Reshaping a nanobody against a bacterial zinc-finger protein

The starting design is a 115-residue nanobody (VHH) that has no reliably modeled position on its target, a bacterial transcription factor zinc-finger domain-containing protein. All structures here, and all effects on binding, are computed and have not been tested by experiment.

Target sequence: MMVWKKVEAGTLPTEAPVKLWAGNGRGEPCTACEQPILKSQAEYEPQYDGRAPIRLHVGCHGLWEAERRRRGYLPDD

Starting binder: QLQLVESGGGLVQAGGSMRLSCAASRNIYYYTVGWHRQAPGKQRELVAKIGLLGFEYADSVKGRFTISRDNTKNTVYLQMNSLKVEDTAVYYCAAKSSRTGELYWGQGTQVTVSS

Here is the predicted structure of the unmutated complex.
């Protein structure tokens, strides 16, 4: 799974983001699948202190959150 | 249990910008959070919401308003640009637990857009 590999490599973080933005895509590559996030598509942008923001399709964001949950990195309720 | 406090409202000229904040009394990671508004004589309507599995904007605000949240401050923001007189309303913060379905509301903040 591409998301799994990117988490393992550190390209996708395991920590909860500092900020989360959501809106329409701007043509930039998804950090997970590397395909552009089109203006007709939804985009999540998790943001962190000290690193470039990541950009994710809604589906890729869901897979990333699932992988974080599987690894025990989700915050407590 | 969960308290929501809105701030940032006020008077602004048409074409202007304003940012609303909603501070939550505890972690909102597992909540779908967002904003509704109610203009005089109208029903309360969804403006924008954001959750783990998706987000939504009302058609009337797409391209002008942006929802975001800051997890370190347990705060949700609504950035409102290109404001119109018809955006005048009381804006309410809302949070719905994705685990229990419980729904919480703030007390609202007035936004008035003058021409």
């Amino acid at each position: 799974m591409m998301v799994w590999k990117k988490v393992e490599a550190g390209t996708l973080p395991t920590e909860a983001p500092v900020k989360l933005w959501a809106g329409n895509g701007r043509g930039e590559p998804c950090t997970a699948c590397e395909q552009p996030i089109l203006k007709s598509q939804a985009e999540y942008e998790p943001q962190y202190d000290g690193r470039a923001p990541i950009r994710l399709h809604v589906g890729c964001h869901g897979l990333w959150e699932a992988e974080r949950r599987r690894r025990g990195y989700l915050p407590d309720d | 249990q969960l308290q929501l406090v809105e701030s940032g409202g006020g008077l602004v000229q048409a074409g202007g910008s304003m940012r609303l904040s909603c501070a939550a009394s505890r972690n909102i990671y597992y909540y779908t959070v967002g904003w509704h508004r109610q203009a005089p004589g109208k029903q309360r309507e969804l403006v924008a919401k954001i959750g783990l599995l998706g987000f939504e904007y009302a058609d009337s605000v797409k391209g002008r308003f942006t929802i975001s949240r800051d997890n370190t401050k347990n705060t949700v923001y609504l950035q409102m640009n290109s404001l119109k007189v018809e955006d005048t309303a009381v804006y309410y913060c809302a949070a719905k637990s994705s685990r229990t379905g419980e729904l919480y509301w703030g007390q609202g903040t007035q936004v008035t857009v003058s021409s």

Numbering runs sequentially along each chain, without an antibody scheme. Each substitution is made in the best binder so far, the parent sequence.

Problem. What happens with F55→N, which trades an aromatic ring in CDR2 for a small amide?

Solution. It is a predicted loss, so F55 stays. Neither version settles convincingly on the target, leaving no contacts to explain the difference.

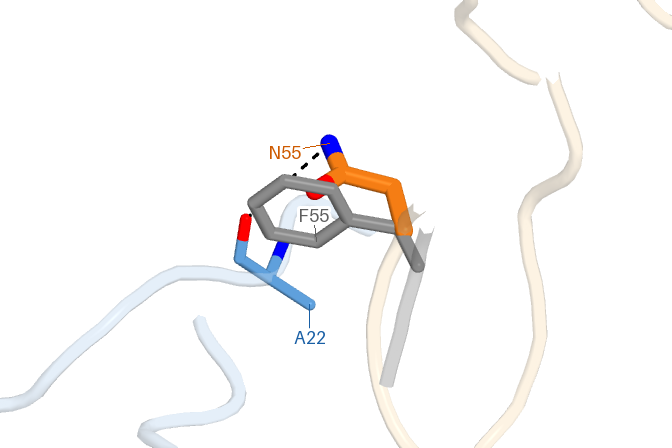
F55→N near target A22, with the old binder overlaid on the new pose, the old side chain gray, the new one orange and the target blue. Throughout, dashed lines are the polar contacts of just the one model drawn; the text counts only contacts that most of the models share.

Problem. How does Y30→L in CDR1 fare?

Solution. This is a predicted gain and enters the parent sequence. The binder now takes a defined position, with L30 against target D77. A smaller, nonpolar side chain may fit more easily beside the target's terminal loop.

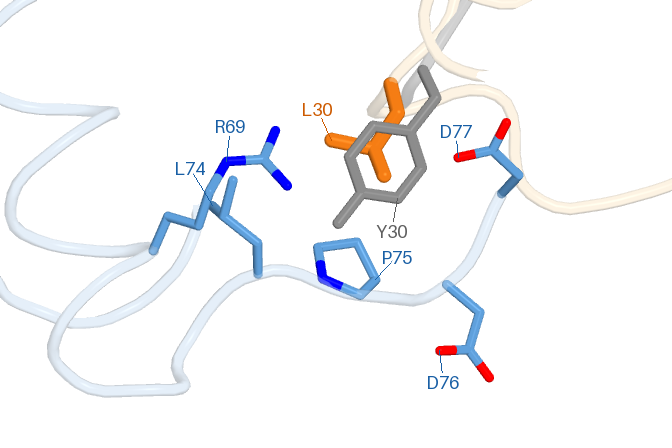
Y30→L with target R69 and L74 through D77.

Problem. Does moving a side-chain branch matter, as in L52→I in CDR2?

Solution. It is expected to help, and I52 is kept. Like leucine, isoleucine touches target E65 and makes a backbone hydrogen bond to target H61, but it also packs against H61. That closer fit to the helix seems to outweigh a lost contact between binder I50 and target Y44.

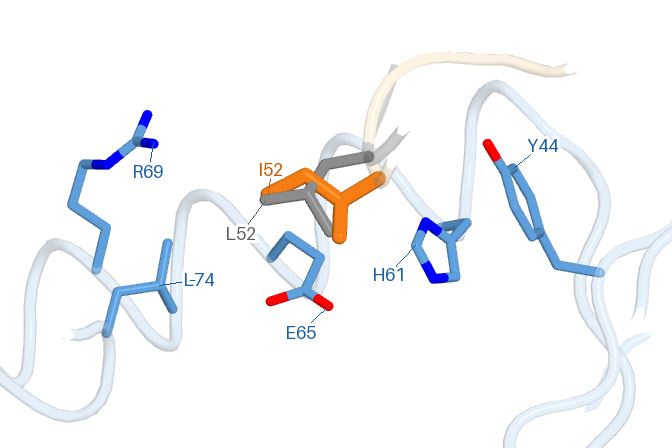
L52→I with target Y44, H61 and E65.

Problem. What follows from adding a ring in CDR2 with G51→F?

Solution. A large predicted loss follows, and G51 stays. The glycine backbone hydrogen-bonds to target Y44, whereas the new design has no dependable placement. So close an approach may leave no room for a ring.

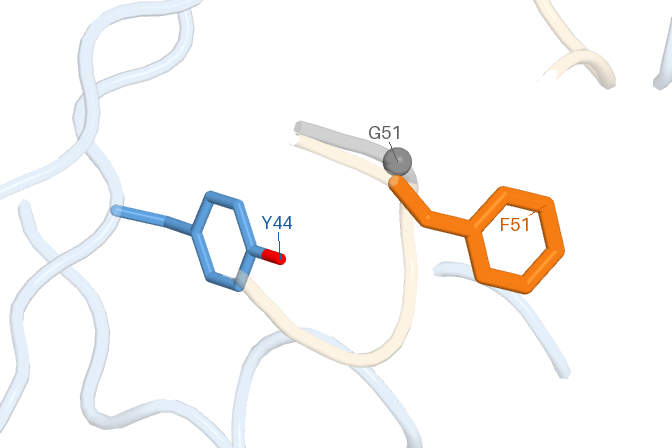
G51→F with target Y44.

Problem. What does L53→I, another exchange of isomers in CDR2, do?

Solution. Predicted binding is about unchanged, so the parent sequence keeps leucine. L53 only grazes target Y44 and V58, and I53 grazes Y44 alone. Neither appears to contribute much.

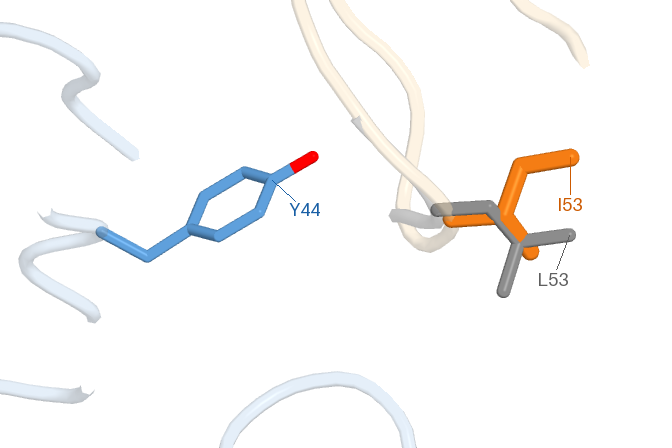
L53→I with target Y44.

Problem. And a much larger side chain there, L53→W?

Solution. This design is expected to be a stronger binder and becomes the parent sequence. In place of leucine's glancing contacts, tryptophan lies against target G62, E65 and R69. Its broad ring probably suits the helix surface left open by G62, which has no side chain.

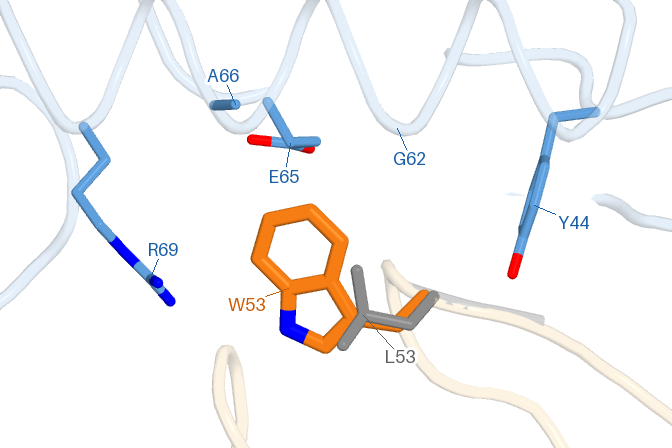
L53→W with target G62, E65, A66 and R69.

Problem. What if W53→G removes that side chain altogether?

Solution. The substitution is expected to hurt, and W53 remains. Glycine gives up the helix contacts and merely brushes target Y44. Binder L30 picks up contact with target D77, apparently too little to compensate.

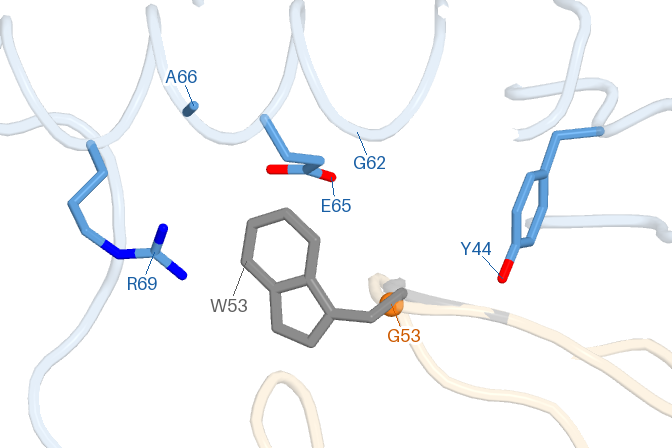
W53→G with target Y44, G62, E65 and R69.

Problem. How does glycine do in CDR1, with L30→G?

Solution. The predicted loss is large, so L30 stays. In this parent sequence it rests on target L74, and without its side chain the binder's position becomes uncertain. Lost hydrophobic contact and a looser loop could both contribute.

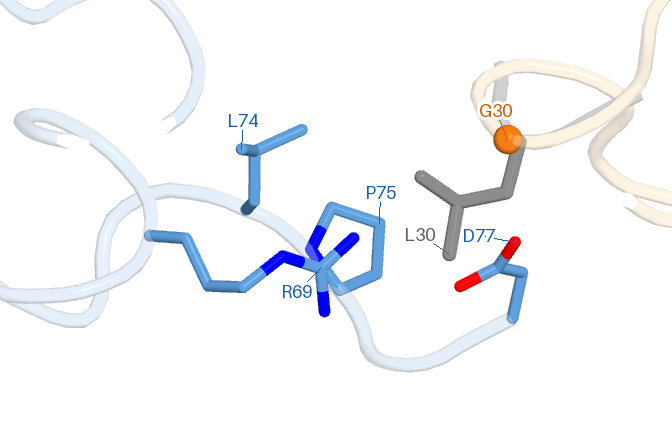
L30→G with target L74, P75 and D77.

Problem. What comes of putting a positive charge in CDR2 with I50→K?

Solution. The design is expected to be a much weaker binder and is dropped. I50 sits against target L20, A22 and Y44, while the lysine version finds no clear seat. This largely nonpolar patch probably offers little to offset burying a charge.

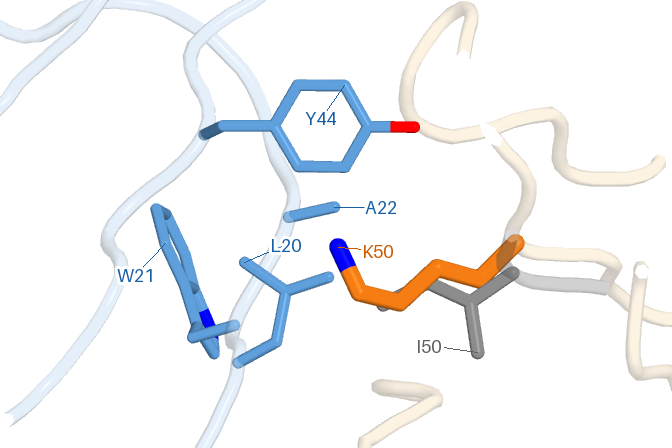
I50→K overlaid on the earlier design's pose, with target L20, W21, A22 and Y44.

Problem. F55→V keeps this CDR2 position hydrophobic but makes it smaller. What is the effect?

Solution. It is a large predicted loss, and F55 is retained. Phenylalanine spans target A22, G23, A42, E43, Y44 and V58. Valine reaches only A22 and Y44, although its backbone hydrogen-bonds to Y44, and binder Y29 loses touch with target P17. The site seems to need the ring's breadth.

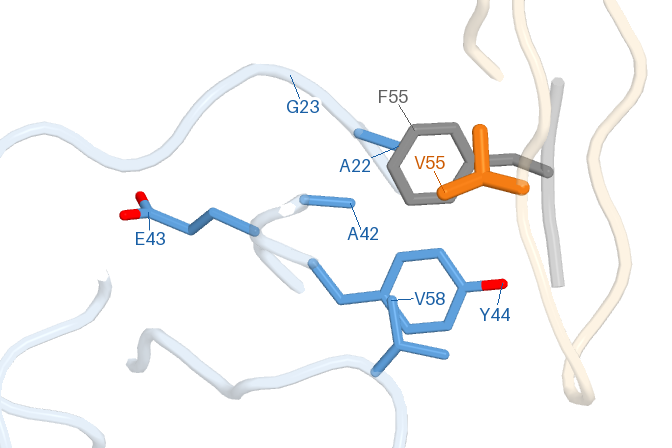
F55→V with target A22, G23, A42, E43, Y44 and V58.

Problem. How does an acidic side chain in CDR1, Y29→E, perform?

Solution. It is expected to hurt badly, so Y29 stays. Tyrosine packs against target A16, P17, E65, L74 and P75 and hydrogen-bonds to target E65 and R68. With glutamate, no trustworthy arrangement emerges, plausibly because the ring is gone and a negative charge would face E65.

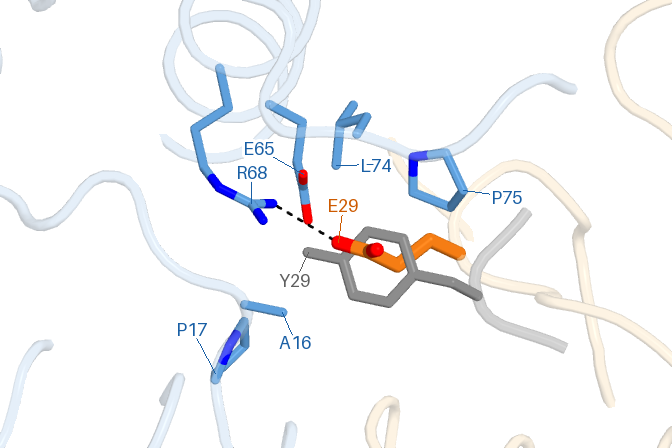
Y29→E with target A16, P17, E65, R68, L74 and P75.

Problem. What about a ring bearing a hydroxyl in CDR2, G51→Y?

Solution. The result is a large predicted loss, and the parent sequence stands. The binding arrangement, with its backbone bond from G51 to target Y44, is no longer well defined. A hydroxyl presumably does nothing to relieve crowding.

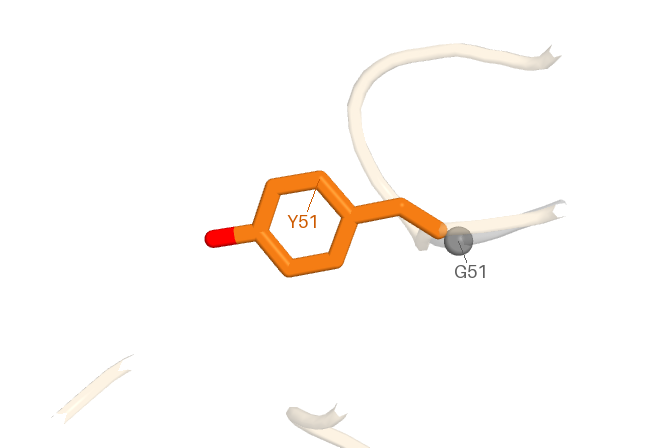
G51→Y, with no target residue near enough to draw.

Problem. What does extra bulk in CDR1 bring, with L30→W?

Solution. A much weaker binder is expected, so leucine is kept. Tryptophan preserves the contact with target L74, adds target D77 and hydrogen-bonds to the backbone of target P75, while binder R69 gains contact with target L20. However, binder Y29 leaves target A16 and P17, and binder I52 leaves target E65. The local gains may come at the cost of shifting more valuable residues.

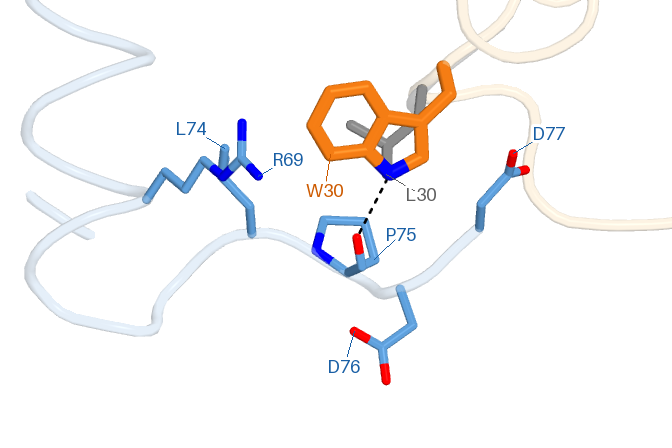
L30→W with target L74, P75 and D77.

Problem. How does a long, flexible, charged side chain do in CDR2, with G51→R?

Solution. This is a large predicted loss and is not carried forward. Where glycine bonds through its backbone to target Y44, arginine leaves the binder without a settled position. As with the rings, size is a likely cause, though the loop may also need a backbone shape that favors glycine.

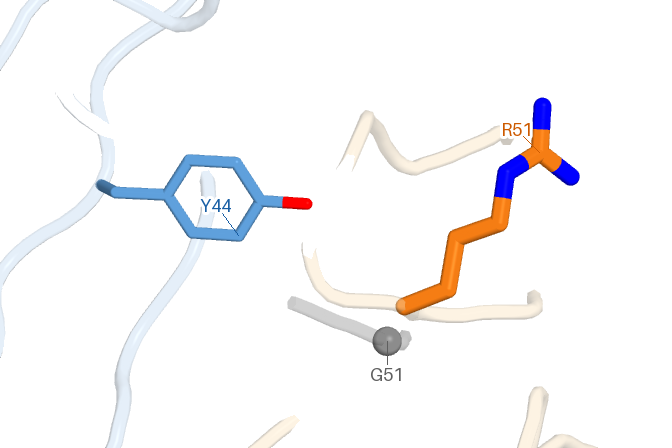
G51→R with target Y44.

Problem. What results from Y31→D, which replaces a CDR1 ring with a short acid?

Solution. It is a predicted gain, and D31 joins the parent sequence. Neither residue makes lasting contact with the target, so direct contacts do not explain it. Elsewhere, target D77 gains packing from binder L30 and a hydrogen bond from binder S98 in CDR3, suggesting an indirect adjustment of the loops.

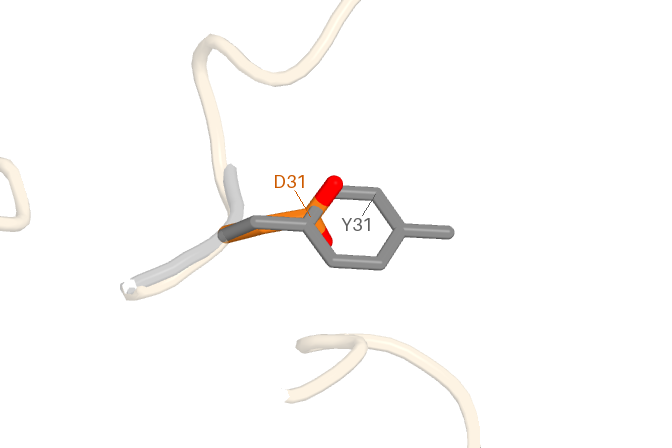
Y31→D, with no target residue near enough to draw.

Problem. How does the design respond to a larger hydrophobic residue in CDR2, I52→W?

Solution. It is expected to be a far weaker binder, so I52 stays. Isoleucine fits against target H61 and E65, its backbone bonded to H61, but the tryptophan version cannot be placed reliably. The ring is probably too large for this spot beside the helix.

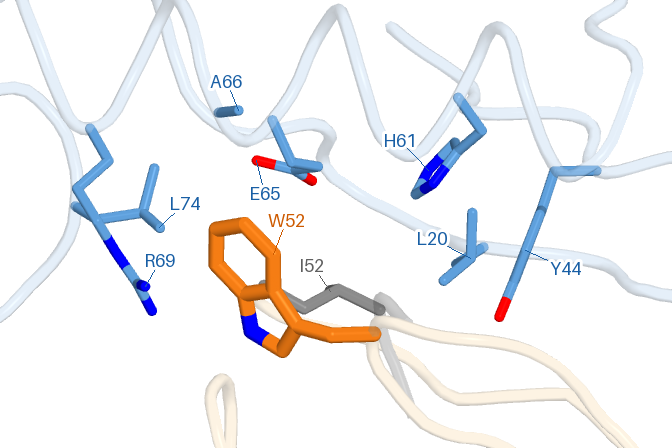
I52→W overlaid on the earlier design's pose, with target Y44, H61, E65 and R69.

Problem. What happens when one aromatic replaces another in CDR1, with Y29→W?

Solution. A large loss is predicted, and Y29 remains. Tyrosine nestles among target A16, P17, E65 and P75 and hydrogen-bonds to target E65 and R68, while tryptophan leaves the complex ill defined. The site appears to depend on tyrosine's particular size and hydroxyl.

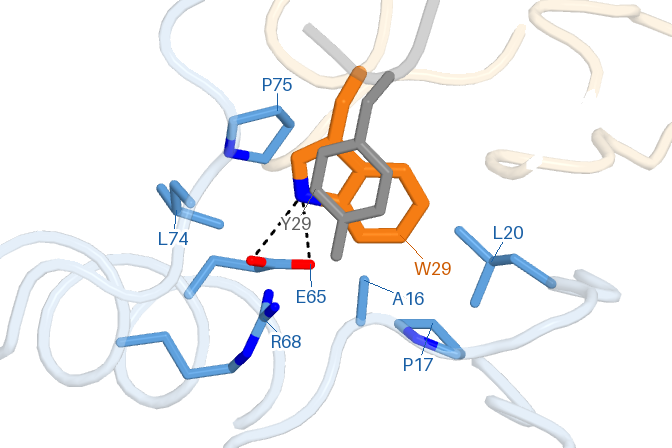
Y29→W with target A16, P17, E65, R68 and P75.

Problem. What does a small polar residue in CDR1, L30→S, do?

Solution. It is expected to hurt, and the parent sequence is unchanged. L30 now contacts target L74, P75 and D77, whereas serine only skims L74, and the bond from binder S98 to target D77 disappears. Serine is probably too short and polar to hold this loop.

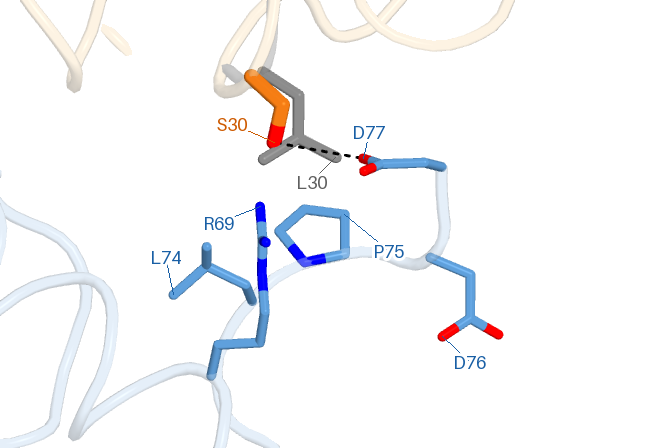
L30→S with target L74, P75 and D77.

The best design overall carries Y30→L, Y31→D, L52→I and L53→W. It has a well-defined modeled interface and is expected to be a much stronger binder than the starting design.

Final binder: QLQLVESGGGLVQAGGSMRLSCAASRNIYLDTVGWHRQAPGKQRELVAKIGIWGFEYADSVKGRFTISRDNTKNTVYLQMNSLKVEDTAVYYCAAKSSRTGELYWGQGTQVTVSS

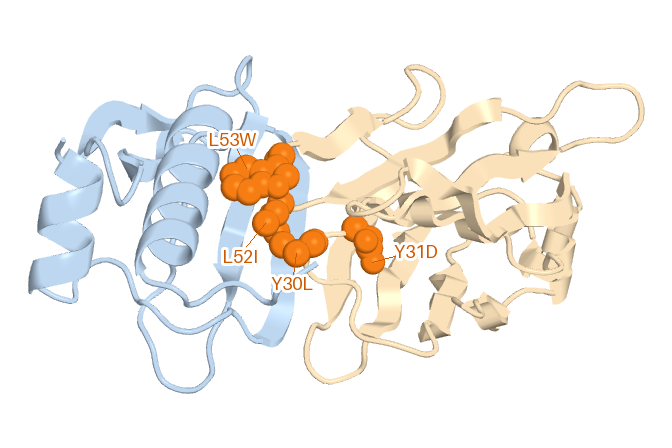
The final complex, with the target pale blue, the binder pale orange and the side chains that differ from the start as orange spheres.

The predictions favor an interface built mainly on CDR1 and CDR2. Binder framework residues T66, R69, D70 and N71 also line target P17 through W21, binder Y57 bonds to the backbone of target A22, and binder S98 and R99 meet target D77, but no substitution tests these positions.

In the binder's CDR2, the favored pattern is nonpolar I50 and aromatic F55 against the target's strands, glycine at 51, and compact, branched I52 beside broad W53 against the helix. In CDR1, it is tyrosine at 29 for both packing and hydrogen bonds, a medium hydrophobic residue at 30 for the target's terminal loop, and aspartate over tyrosine at 31. The predictions argue against lysine at 50, bulk at 51 or 52, shrinking 53 or 55, glutamate or tryptophan at 29, and anything much larger or smaller than leucine at 30.